# Editing a minibinder against acyl carrier protein

The target is acyl carrier protein from Phyllobacteriaceae.

Target sequence: MDPDTARQQIRDKITALAESLGNKADGLGDDDFIPQLDILDSAATMELIMWLEQTYGISIPDDDLTIENFGTINLIAGYVTKNG

Starting binder sequence: MSKKEKIDNLKFRITVFHGYYLYYKSLFKQGLISEKEWKEEEKHNLDMIAEDKKILEEVEKEPD

Here is the predicted structure of the unmutated complex.
């Protein structure tokens, strides 16, 4: 899967998760630092991680749970296309 | 790694482990996993959270 497609899929999923919590994610940029936006709770964050594993056919070890890998849409897209 | 980056990483890890704790608790309440599986996941995720919180307390004492 090309990175542009992965970025759009990831943006759509994060937006849907945030909206289900009553948060606005309009204009979420690919380099916005997601934890600072405070748009996901812990359950939604875990759901994103599991969705990434299922969608891209990867297993994410505990040691990879870093903002360097998951802090922005661009970083997430890079992680799942490199490891998928 | 800067103090801010260390803190951000630890908070992110705690968030994910707490999410998994809630997920497995829900599966157990639904009868979808055994008590043994639930207790294993409960212990794992709570232990990870406790360890990361201890590290977070120490990192917060570091100079900026």

All structures and binding effects described here are computed predictions, not laboratory measurements.

Trial 1. Problem: What does K4R/R13L/V16L/F17L do to the starting binder? Solution: Predicted binding is far weaker, with no reliable placement on the target, so the start remains the working design. Originally, binder R13 hydrogen-bonds to the backbone of target D62, and R13, V16 and F17 all rest against target L65. Leucine's side chain cannot make that bond and may fit this patch poorly, but no single edit can be blamed.

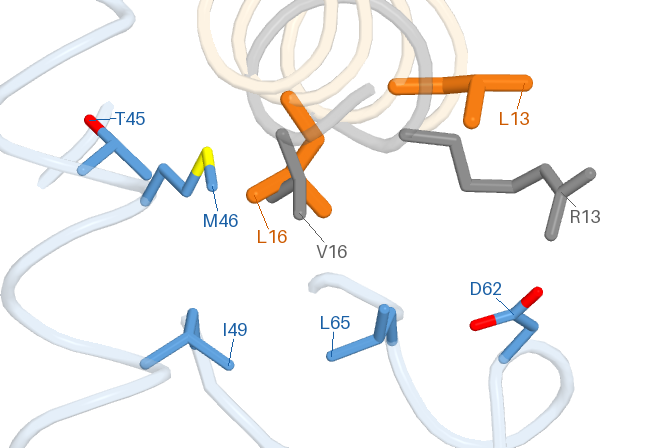
V16L and R13L near target I49, D62 and L65, with old side chains gray, new ones orange and target residues blue. Throughout, dashed lines are the polar contacts of just the one model drawn; only those that persist from model to model count as bonds in the text.

Trial 2. Problem: How does F12Y/T15V, in the binder's first helix, fare? Solution: It scores below the working design. V15 keeps threonine's contacts with target S42 and T45, while Y12 stays against target L65 and F70 but trades T66 for T45. Adding a hydroxyl near greasy residues, or removing one near polar residues, could account for the loss.

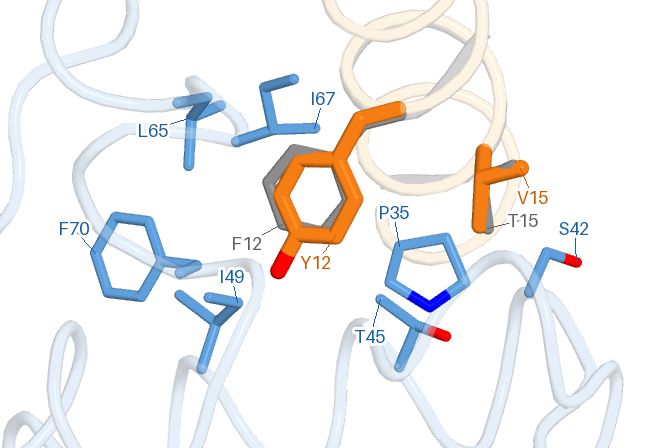
F12Y and T15V beside target S42, T45, L65 and F70.

Trial 3. Problem: What follows from D8V/N9H/F17H/Y23W? Solution: The modelled interaction gets much weaker, and the binder's position becomes uncertain. The edits disturb several sites at once: D8 lies on target F33 and I67, N9 bonds to the target I67 backbone, F17 covers target D62 and L65, and Y23 meets target M46 and M50. Their effects cannot be separated.

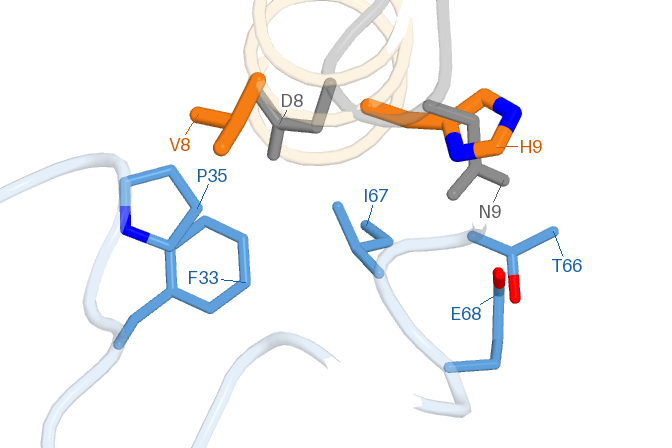
N9H and D8V near target F33, T66 and I67.

Trial 4. Problem: What happens when two aromatic residues exchange identities in F17Y/Y20F? Solution: Predicted binding is weaker. Unlike F17, Y17 loses target L65 and only grazes target D62. F20 keeps target M46 but gives up M50. Both rings make less contact, which suggests that even a hydroxyl's difference can upset the packing.

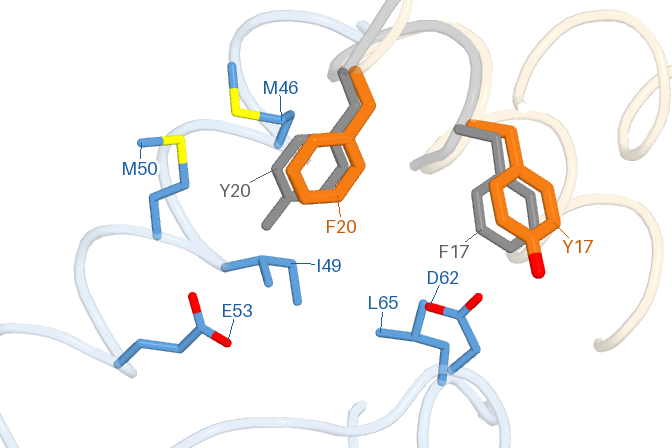
Y20F and F17Y with target M46, M50, D62 and L65.

Trial 5. Problem: How does K25T/H44Y, with one edit in each helix, compare? Solution: It scores above the working design and takes its place. Where H44 merely brushes target D62, the longer tyrosine hydrogen-bonds to it. That is a plausible source of the gain, since binder position 25 has no lasting contact, though neither edit is tested alone. Elsewhere, binder N9 gains a hydrogen bond to target E68, and binder E5 comes close to that same negative charge.

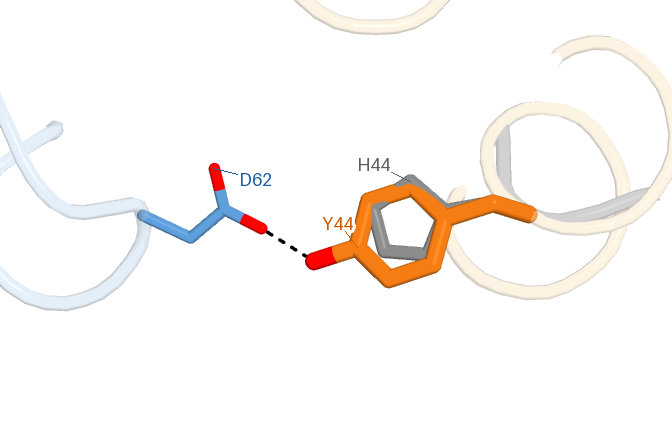
H44Y beside target D62.

Trial 6. Problem: What does M1K/E5H do at the binder's N-terminal end? Solution: Predicted binding is essentially unchanged, and the edits are not kept. H5 replaces a like-charge pairing with a hydrogen bond to target E68 and lies against target I67 and E68. K1, like methionine, hardly reaches target E68. The contacts look more favorable, so they do not explain the tie.

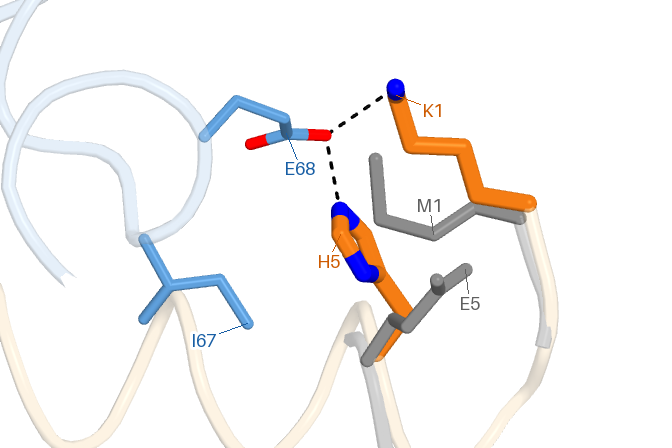
E5H and M1K near target I67 and E68.

Trial 7. Problem: What is the effect of K4Q/M48L/I55S/D64N? Solution: The modelled interaction gets stronger, and all four edits carry forward. L48 skims target D62 just as methionine does, and the other three positions make no persistent contact before or after. Binder N9 even loses its bond to target E68. The interface offers no clear reason for the gain.

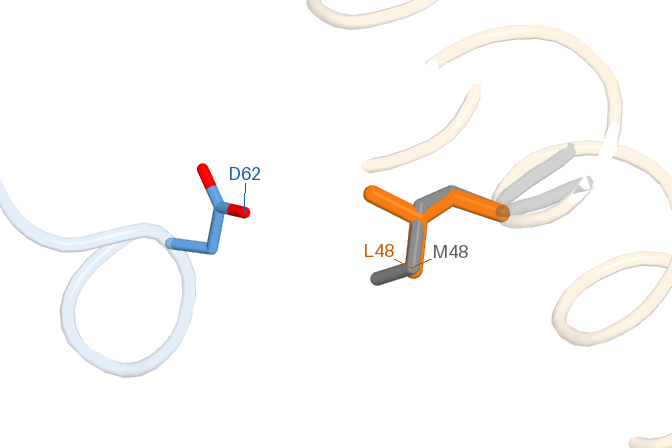
M48L beside target D62.

Trial 8. Problem: How does the binder respond to D8T/N9L/Y44W? Solution: It scores far below the working design, and no dependable bound structure emerges. Leucine lacks the amide with which N9 can bond to the target I67 backbone, and tryptophan lacks the hydroxyl that Y44 offers target D62. Losing both polar links may be costly, although D8T also alters a contact with target F33.

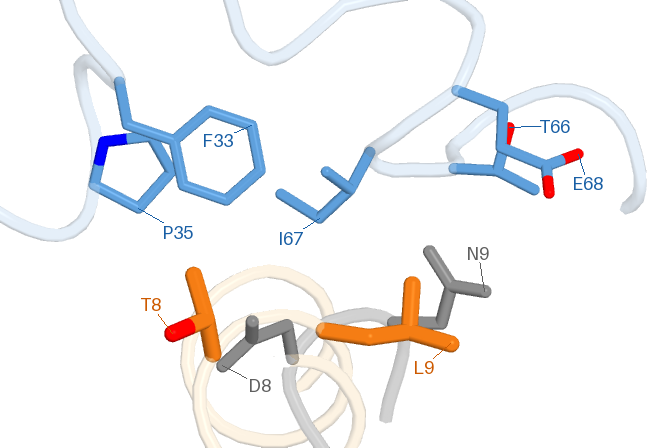
N9L and D8T near target F33, T66 and I67.

Trial 9. Problem: What comes of D8T/F12L/G19V? Solution: Predicted binding is much weaker, leaving the new contacts uncertain. In the working design, F12 nestles among target L65, T66 and F70, while G19 just reaches target S42, A43 and M46. Leucine may underfill the first site and valine may crowd the second, with D8T again a possible contributor.

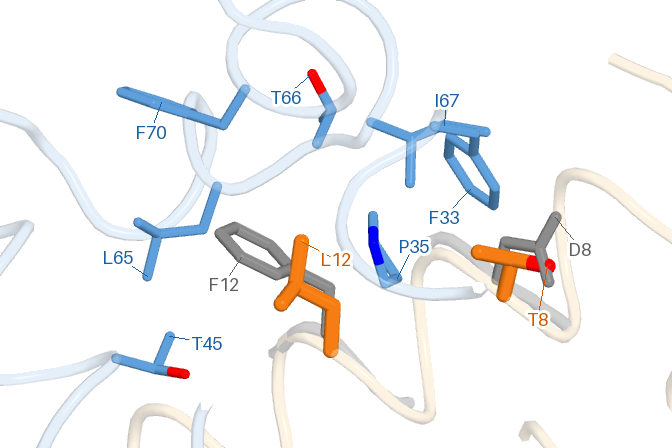
F12L and D8T, overlaid on the earlier design's pose, near target F33, L65, T66 and F70.

Trial 10. Problem: Where does H18I/Y44F/D52E land? Solution: It scores below the working design. I18 still touches target S42 and F44 touches target D62, but both hydrogen bonds are gone, suggesting that nonpolar contact is a poor substitute at these polar residues. Binder position 52 stays off the interface. Elsewhere, target I67 shifts its packing from binder D8 to N9 and F12, and binder R13 trades packing against target L65 for a backbone hydrogen bond.

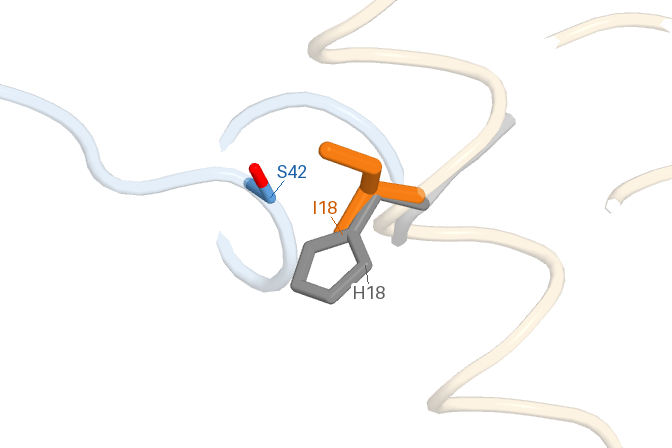
H18I beside target S42.

Trial 11. Problem: What does E5R/F12S/T15S/H18F change? Solution: The modelled interaction gets far weaker, and the binder cannot be placed with confidence. Serine is too small and polar to reproduce the packing of F12 against target L65 and F70, and phenylalanine cannot replace the hydrogen bond from H18 to target S42. Either loss could matter, as could the other edits.

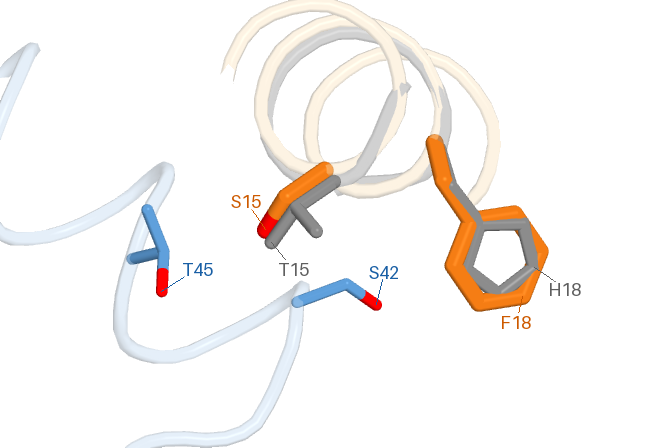
H18F and T15S, overlaid on the earlier design's pose, beside target S42 and T45.

Trial 12. Problem: How does E5F/F12T/T15L perform? Solution: It scores far below the working design, with no trustworthy binding geometry. The ring at binder position 12 is again removed, while a bulkier, nonpolar leucine replaces T15 beside target S42 and T45. Adding a ring at binder position 5, near target I67, apparently does not compensate.

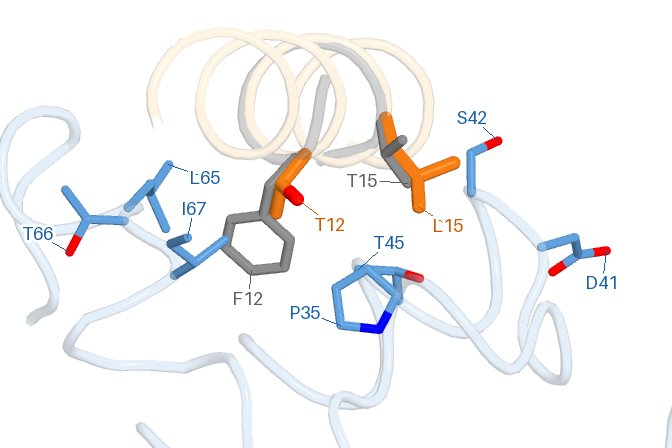
F12T and T15L, overlaid on the earlier design's pose, near target S42, T45, L65 and T66.

Trial 13. Problem: What happens with the binder edits L10H/E42S/E60K? Solution: Predicted binding is stronger, and this becomes the working design. None of these positions holds a contact with the target. Binder N9 and F12 take over the packing against target I67 from D8, and binder R13 bonds to the target L65 backbone instead of resting on that residue. The same shifts accompany a loss in trial 10, so they are an uncertain explanation. Removing two negative charges may suit this acidic target.

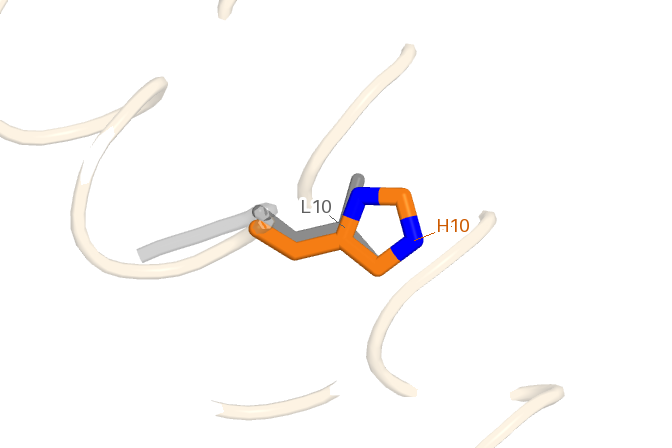
L10H, with no target residue near enough to draw.

Trial 14. Problem: What results from F12I/Y20S/Y44T/L48D? Solution: The modelled interaction gets much weaker, and no convincing complex is predicted. Three binder rings disappear: F12 from target L65, T66, I67 and F70, Y20 from target M46 and M50, and Y44 from target D62. The smaller replacements probably leave gaps, and D48 may repel target D62.

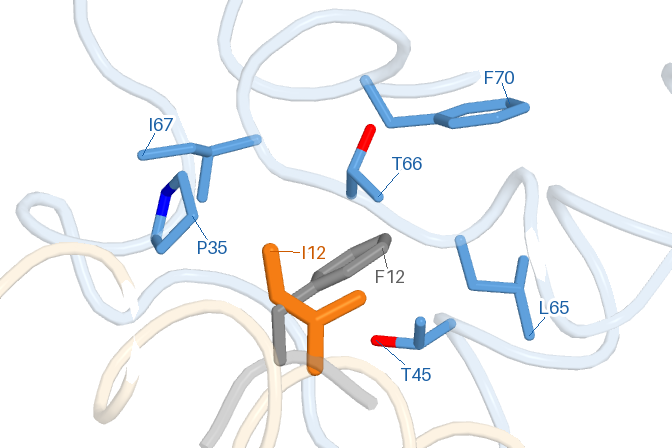
F12I among target L65, T66, I67 and F70.

Trial 15. Problem: How does D8E/N9D compare? Solution: Predicted binding is weaker. E8 still meets target F33, and D9 retains the packing against target T66 and I67 along with the backbone bond. The contacts leave the loss unexplained, though the extra negative charge from N9D may be unwelcome near target E68.

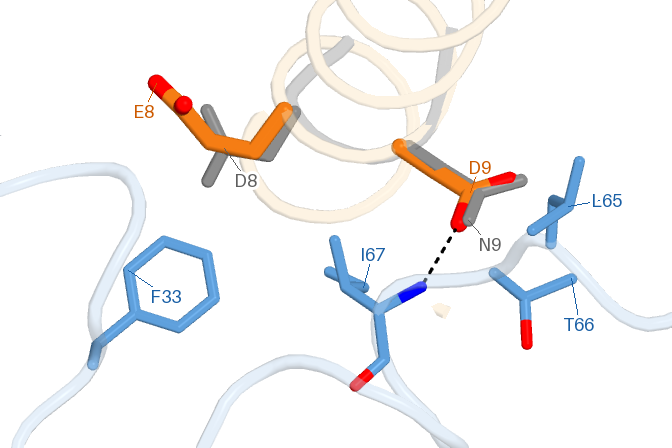
N9D and D8E near target F33, T66 and I67.

Trial 16. Problem: What is the effect of E5Q/R13Q/Y44R/L48N? Solution: The variant scores below the working design. R44 forms a salt bridge with target D62 and N48 hydrogen-bonds to it, while Q5 makes only glancing contact with target I67. Q13 keeps the bond to the target L65 backbone but loses the one to D62. The new polar contacts seem not to repay the loss of R13 and Y44.

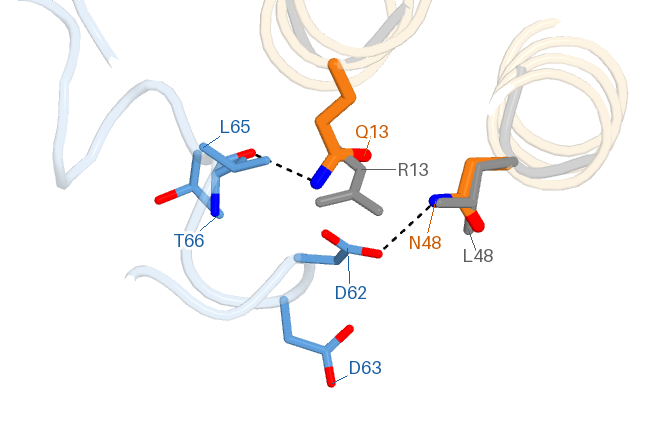
R13Q and L48N near target D62, D63, L65 and T66.

The best design comes from trial 13 and combines K25T/H44Y, K4Q/M48L/I55S/D64N and L10H/E42S/E60K. Its interface is confidently modelled, and its predicted binding is far stronger than the starting binder's.

Final binder sequence: MSKQEKIDNHKFRITVFHGYYLYYTSLFKQGLISEKEWKEESKYNLDLIAEDKKSLEEVKKEPN

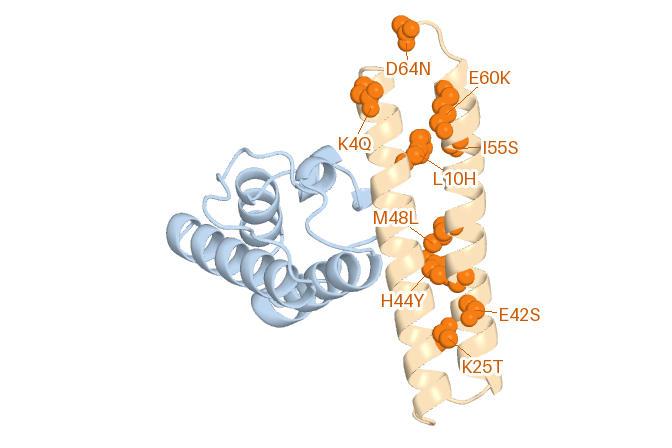
The whole final complex, with the target pale blue, the binder pale orange and side chains that differ from the start as orange spheres.

The predictions favor a binder whose first helix lays hydrophobic side chains along the target: F12 against target L65, I67 and F70, V16 against I49 and L65, F17 against L65, and Y20 and Y23 over M46 and M50. Around these, they favor hydrogen-bonding residues: binder N9 and R13 for the target backbone at I67, D62 and L65, H18 for target S42, and Y44, on the second helix, for target D62. Small side chains are retained at binder positions 15 and 19, and a less negative surface may help.

Changes to avoid, as far as these grouped edits show, include replacing F12, exchanging the rings at binder positions 17 and 20, removing hydrogen-bonding groups at 9, 13, 18 or 44, and making position 9 acidic. Extra polar contacts alone do not ensure stronger predicted binding, while edits away from the interface can improve it.